The target is a DUF5071 domain-containing protein.

Target sequence: MVAKRKTVPLTAIVPSDAGAVLDAYVPDLANWPTTWQIEPADIAVGQRIVDLLTPFLTDLLTQSVADKTRRRHRDHLWMLGGEIIRRRHEDFDLASLPIETLLLQMIDDEGGPLIWPRITETEQKAFDTTARKLYRFLMQAQEP

Starting minibinder sequence: MSISEARRFFGFAPSSEELLRPLLSNSQKALEKADRKRAEFGLEAVPEEDYQALLEIEREARAGLATGSDDPAYKQLYKRLREIARSL

Predicted complex (target, then binder):
Amino acid sequence: MVAKRKTVPLTAIVPSDAGAVLDAYVPDLANWPTTWQIEPADIAVGQRIVDLLTPFLTDLLTQSVADKTRRRHRDHLWMLGGEIIRRRHEDFDLASLPIETLLLQMIDDEGGPLIWPRITETEQKAFDTTARKLYRFLMQAQEP
Amino acid sequence: MSISEARRFFGFAPSSEELLRPLLSNSQKALEKADRKRAEFGLEAVPEEDYQALLEIEREARAGLATGSDDPAYKQLYKRLREIARSL
């Protein structure tokens, strides 16, 4: 006797298409914590930052923007993650904050952290555009 | 800008010299916290060995910044500083 009833649990569905598109957009995302690392404990912190940024990176894939613009936003998000790690080392009081709290202290509706003069003023303005988009994304995610 | 191009400008695998600013700023803050703790709870509130280490770290960081020195010892001083700061 052959049982022909088939069931596919929804929880067994693998999100391969979303993961493949994100992997093409940010192929080194899993390595971002390593690129930010100053000490071994930074890996877990960096992974937390990646987890906080991933929904926004995914959201950028749904927006109608040029591929070059999308890649610039990606690169600015990498810069933001690195700046979070760097500032945690420059001020141990910041290192004691939850990462989510620190992120929301470093960005607002006017931009991100001041990196100038390590980058040009023009580069800072472009970075701030990404930071504003991230801030608005995170604020919408908090709305009831 | 690609992630490779951004990494060229913003690498974060620090040389020992890049630890000098963190060493100075954090040792100064730790000394302020240690001084407040001693003023409120007495000299024994901060072990003398730790207090002397903070003074040494601040001196070494200031000297290194003044001369542009790069010394592998700065990584050991950073570990020591972080351990002391966690206890304050």

All structures, and all judgments of whether a change strengthens or weakens binding, are computed rather than measured.

## Variant 1

The starting design is the first parent sequence, the best design so far against which a variant is compared. F10->R/F12->E/K33->I replaces binder F10, which rests on target W78 and M79; F12, which touches target W36 and R86; and K33, which forms a salt bridge with target D93.

Introducing these substitutions lowers the predicted affinity, so they are discarded. The variant has no reliably modelled pose. Losing aromatic packing and a charge pair together may be the cause.

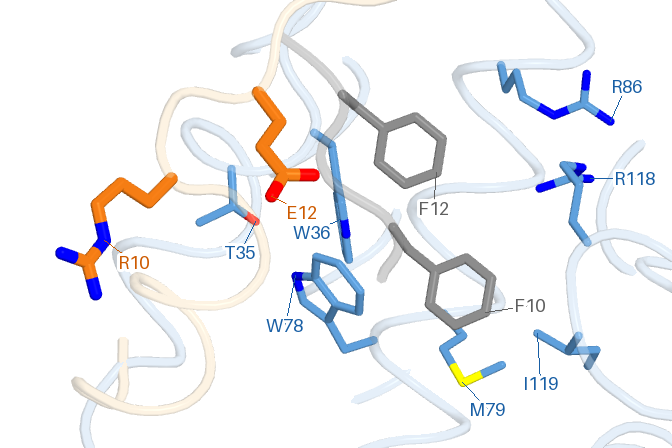
F10->R/F12->E laid onto the parent pose near target W36, W78, M79 and R86, with old side chains gray, new ones orange and target residues blue. These views use one predicted model apiece and draw its polar contacts as dashes; only those that persist from model to model count as bonds in the text.

## Variant 2

In S2->N/R7->T/L81->K, binder S2 and R7 have no lasting target contact, while L81, in helix 4, lies against target F92.

The modelled complex is weaker, and its geometry is uncertain. A charged lysine plausibly suits the F92 ring less well than leucine does. The parent sequence stays.

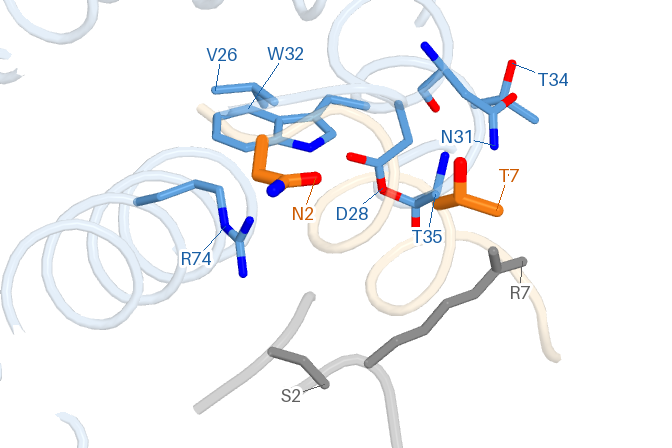
S2->N/R7->T laid onto the parent pose, with target D28, N31, W32, T35 and R74.

## Variant 3

M1->G/P22->A/K33->G shortens binder M1, which touches target D75, and the helix 2 residues P22, on target H89, and K33, paired with target D93.

Predicted affinity is reduced, and the variant is dropped. No dependable pose emerges, but the smaller residues probably give up contacts, and glycine may also loosen helix 2.

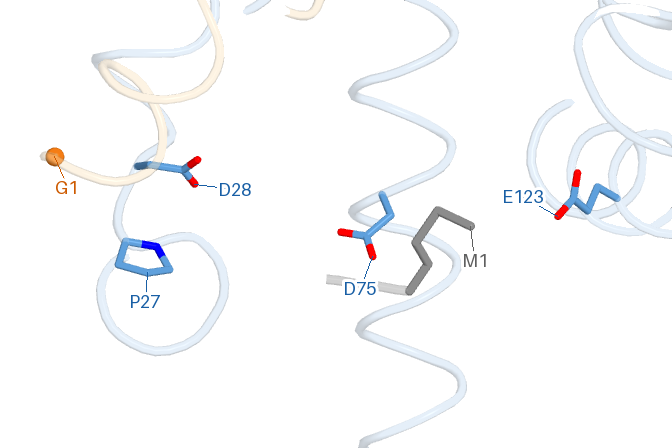
M1->G laid onto the parent pose near target D75 and E123.

## Variant 4

F10->Y/A13->Q/R82->Y alters binder loop residues F10, on target W78 and M79, and A13, which grazes target Q37. Binder R82, in helix 4, pairs with target E39 and leans on F92.

This variant is predicted to bind more weakly than the parent sequence, which is retained. Tyrosine cannot replace the salt bridge to E39, although without a trustworthy pose this explanation is tentative.

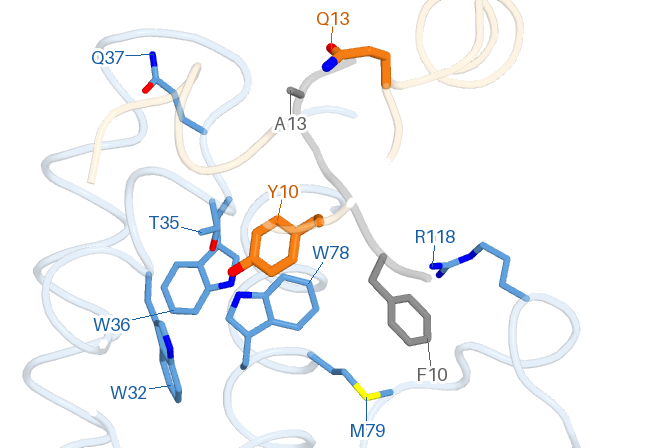
F10->Y/A13->Q laid onto the parent pose, with target Q37, W78 and M79.

## Variant 5

F10->R/P14->F/P22->I removes the binder ring that covers target W78 and M79. It also replaces loop residue P14, on target I38, and helix 2 residue P22, on target H89.

Predicted binding is improved, and this becomes the parent sequence. The binder shifts: F14 now lies against target I38, R86, H89 and E90, and I22 meets E90. Target R86 gains hydrogen bonds to the backbone of binder F12 and A13, and a salt bridge with binder E18. Hydrogen bonds from binder S25 and N26 to the target backbone at E90 and H89, respectively, are lost.

The broad packing of F14 is a likely source of the gain. R10 makes no stable contact and may simply be carried along.

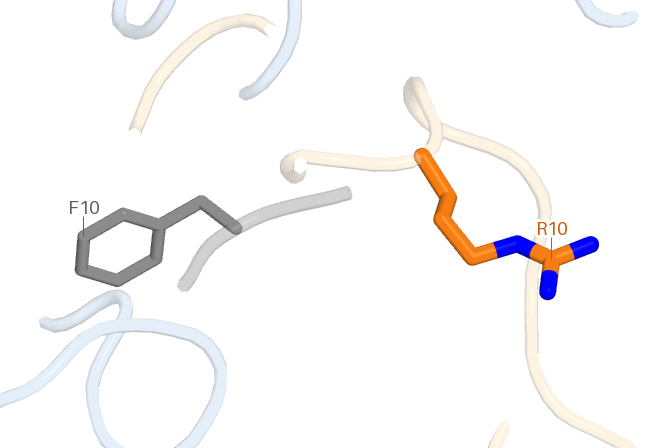
F10->R with the old binder laid onto the new pose, and no target residue near enough to draw.

## Variant 6

In M1->E/A6->Y/F14->Y, binder M1 starts on target M79, A6 in helix 1 has no regular partner, and F14 sits among target I38, R86, H89 and E90.

These substitutions sharply lower the predicted affinity and are rejected. The variant cannot be placed reliably. The F14 site may not accommodate a hydroxyl, but the new charge at position 1 or bulk at position 6 could equally be responsible.

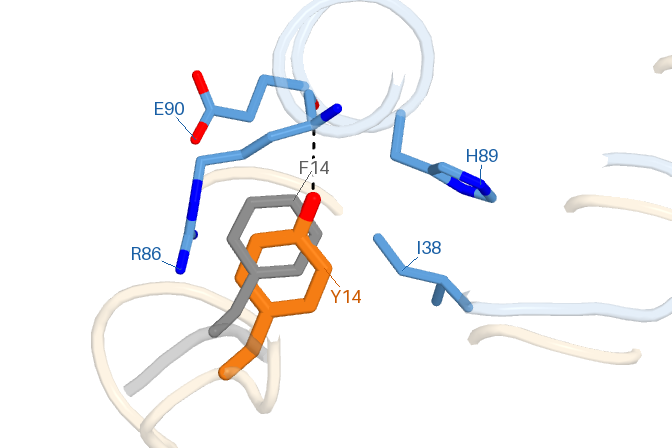
F14->Y beside target I38, R86, H89 and E90.

## Variant 7

R10->W/L23->I/A85->S changes binder R10 in the loop and L23 in helix 2, neither steadily touching the target, and A85 in helix 4, which meets target F92.

The complex is predicted to be tighter, and all three substitutions enter the parent sequence. W10 settles against target W78, M79 and I115, I23 stays out of contact, and S85 still touches F92. The large indole probably buries enough of this hydrophobic patch to outweigh what is lost: the backbone bonds from binder F12 and A13 to target R86, and the salt bridge from binder K29 to target D93.

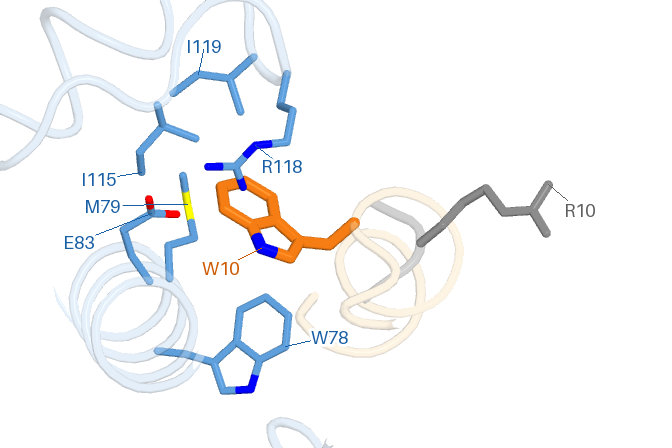
R10->W with target W78, M79, E83 and I115.

## Variant 8

R7->M/F14->V/L81->T replaces binder R7, now against target W78; F14, on target I38, R86, H89 and E90; and L81, on target F92.

Computed affinity is reduced, so the parent sequence stands. In a shifted pose, M7 and V14 lose hold of the target, while T81 still reaches F92. Binder F9 and W10 gain packing on target W78 and G82, respectively, and binder K29 regains target D93. These additions apparently fall short, perhaps because valine is too small to span the F14 site.

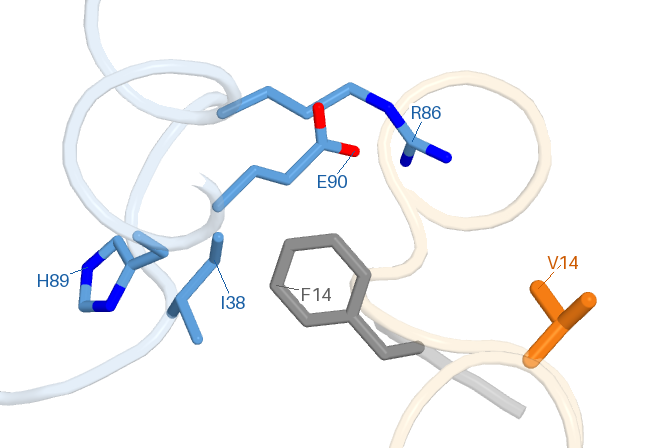
F14->V with target I38, R86, H89 and E90.

## Variant 9

In A6->I/F12->W/N26->L, binder A6 only brushes target W78, whereas F12 contacts target W36, I38, W78, G82 and R86. Binder N26, in helix 2, hydrogen-bonds to the target backbone at E90 and F92 and also rests against F92.

The variant is expected to bind far more weakly than the parent sequence and is set aside. No credible pose is available. Leucine cannot make asparagine's side-chain hydrogen bonds, and tryptophan may crowd the site around position 12.

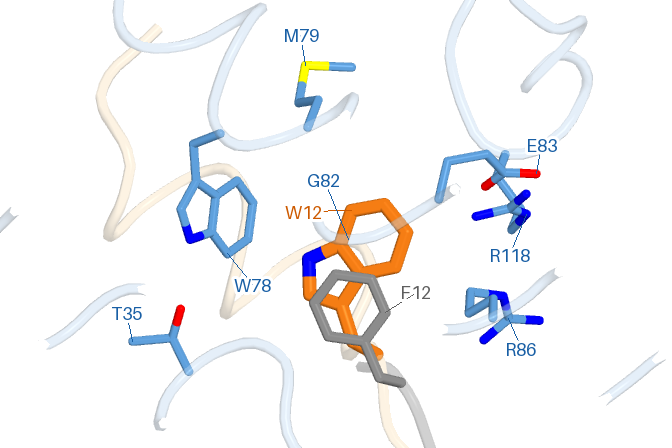
F12->W near target W78, G82, E83 and R86.

## Variant 10

W10->F/F14->P/I22->P restores three starting residues. Binder W10 covers target W78, M79 and I115, F14 covers target I38, R86, H89 and E90, and I22 touches target E90.

Predicted binding is severely impaired, and the reversions are not kept. Although the pose is unresolved, the result fits the idea that the larger side chains supply important packing.

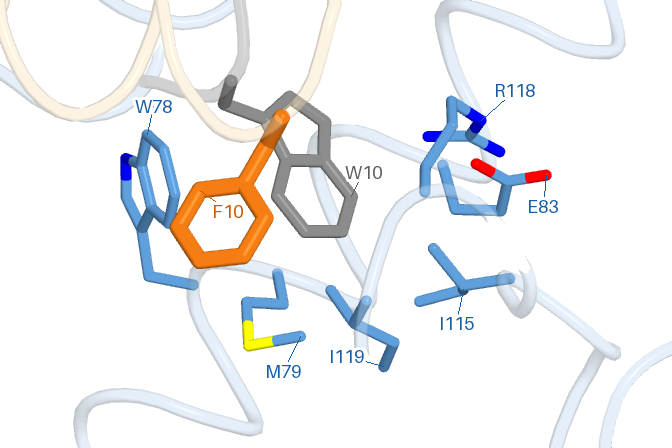
W10->F beside target W78, M79 and I115.

## Variant 11

F12->S/F14->D/R82->K removes the binder loop rings at positions 12 and 14, whose contacts both include target I38 and R86. Binder R82 touches target F92 and pairs with E39, but also lies near the like charge of target R88.

The substitutions lower the modelled affinity, leaving the parent sequence in place. The pose moves, with S12 just grazing I38 and D14 finding no steady partner, while K82 keeps E39 and F92. Binder M1, A6 and W10 pick up target W78, T35 and G82, respectively, and binder R7 leaves W78. Lost aromatic packing seems a likelier cause than the conservative lysine substitution.

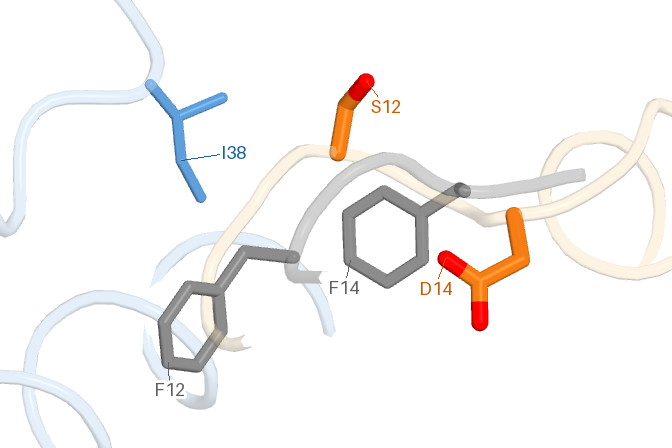
F12->S/F14->D near target I38, with the old binder laid onto the new pose.

## Variant 12

R7->A/F12->E/L54->I changes binder R7, on target W78, and F12, on target W36, I38, W78, G82 and R86. Binder L54, in helix 3, has no persistent target contact.

The predicted complex is much tighter, and this variant becomes the parent sequence. A7 still touches W78, I54 makes no steady contact, and E12 hydrogen-bonds to R86 through its backbone. Binder F9 gains its own backbone bond to R86 and packs against target I115 and R118.

Removing bulk at positions 7 and 12 may let this segment fit more closely. F12->E also appears in the unfavorable variant 1, so its value probably depends on its neighbors, and it cannot be credited alone.

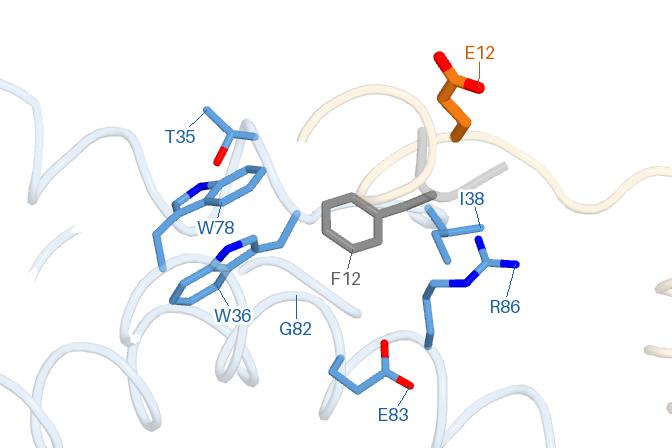
F12->E with target W36, I38, W78 and R86.

## Variant 13

In M1->H/Y78->W/K79->N, binder M1 initially touches target M79 and E123. In helix 4, binder Y78 hydrogen-bonds to the side chain and backbone of target H89 and rests on F92, while binder K79 has no stable partner.

Predicted affinity falls, and the variant is not retained. The binder's new W78 packs against target E39, H89 and F92 without tyrosine's hydrogen bonds, N79 skims E39, and H1 disengages. Binder I3 gains target M79, but binder W10 and S85 lose target R86 and F92, respectively. Extra ring surface seemingly does not make up for the missing hydroxyl and lost packing.

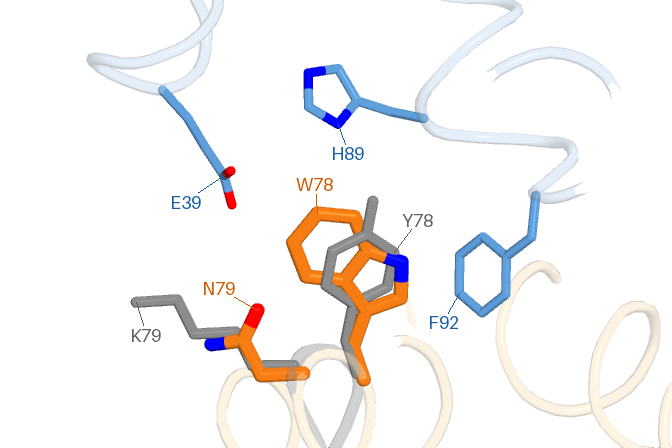
Y78->W/K79->N beside target E39, H89 and F92.

## Variant 14

A7->L/N26->S/Y78->A enlarges binder A7, on target W78. It shortens binder N26, bonded to the target backbone at E90 and F92, and binder Y78, bonded to target H89.

This variant is predicted to show far weaker binding than the parent sequence, and it is discarded. Its placement is uncertain, but weakening the hydrogen bonding and packing around target H89 and F92 is a plausible cause.

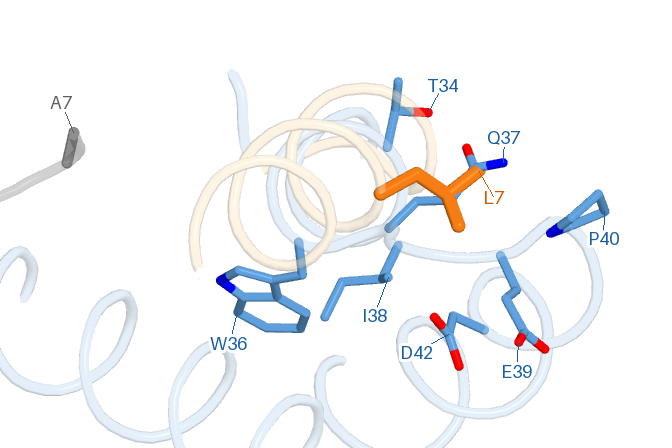
A7->L laid onto the parent pose, with target W36, Q37, I38 and E39.

## Variant 15

E12->I/N26->M/S85->M puts hydrophobic residues at three polar binder positions. The E12 backbone bonds to target R86, N26 bonds to the backbone of target E90 and F92, and S85 touches target F92.

Modelled binding is greatly impaired, with no well-defined pose, and the parent sequence is kept. Methionine cannot reproduce the N26 hydrogen bonds and may be too long at position 85.

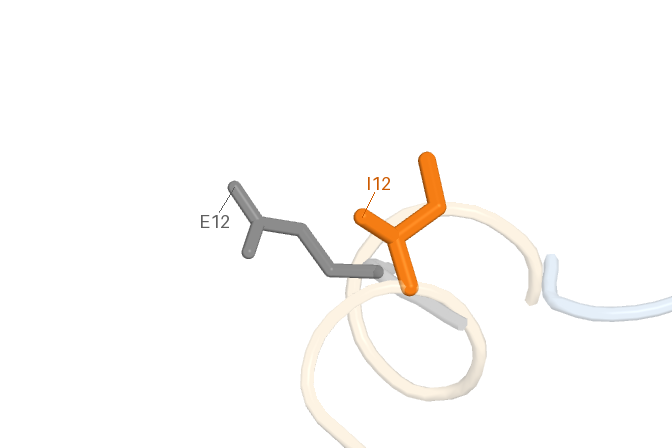
E12->I laid onto the parent pose, with no target residue close enough to show.

## Variant 16

F14->R/K29->E/Y78->F replaces binder F14, on target I38, R86, H89 and E90; K29 in helix 2, paired with target D91 and D93; and Y78, hydrogen-bonded to target H89.

Introducing these substitutions greatly lowers the predicted affinity, and they are rejected. No reliable pose shows why, but each is suspect. Arginine brings positive charge toward target R86, glutamate would face the target's aspartates, and phenylalanine lacks the hydroxyl that bonds to H89.

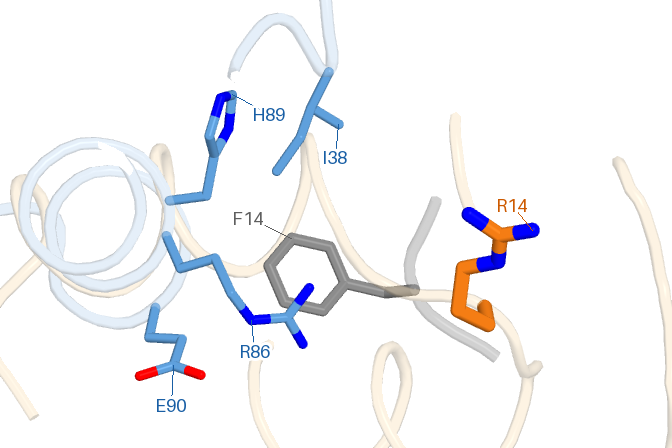
F14->R laid onto the parent pose near target I38, R86, H89 and E90.

## What the target wants

The best design is variant 12, which has a confidently modelled interface and is predicted to bind far better than the starting design. It accumulates R7->A/F10->W/F12->E/P14->F/P22->I/L23->I/L54->I/A85->S.

Final sequence: MSISEAARFWGEAFSSEELLRIILSNSQKALEKADRKRAEFGLEAVPEEDYQAILEIEREARAGLATGSDDPAYKQLYKRLREISRSL

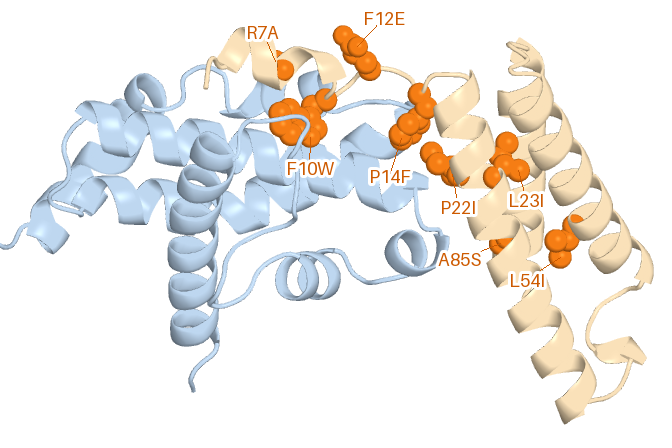
The whole final complex, with the target pale blue, the binder pale orange and side chains that differ from the start as orange spheres.

Because every variant combines substitutions, preferences at single positions are inferences. The predictions favor aromatic anchors in the binder loop. Tryptophan at position 10 covers target W78, M79, G82, R86 and I115 and hydrogen-bonds to E83, while phenylalanine at 14 spans target I38, R86, H89 and E90. With these in place, a small residue at 7 and glutamate at 12 are favored together. Target R86 is then held by the backbone of binder F9 and E12 and the negative charge of binder E18, and binder I22 packs against target E90.

Around target H89 to D93, the predictions favor keeping specific polar groups: binder N26 for the target backbone, the hydroxyl of binder Y78 for H89, and positive charges at binder 29 and 33 for the aspartates. Binder Y78, L81, R82 and a small residue at 85 surround target F92, with R82 also pairing with target E39.

The predictions argue against variants that put a small, polar or charged residue at binder position 14, replace N26 or Y78, make position 81 polar, or remove the positive charge at 29, 33 or 82.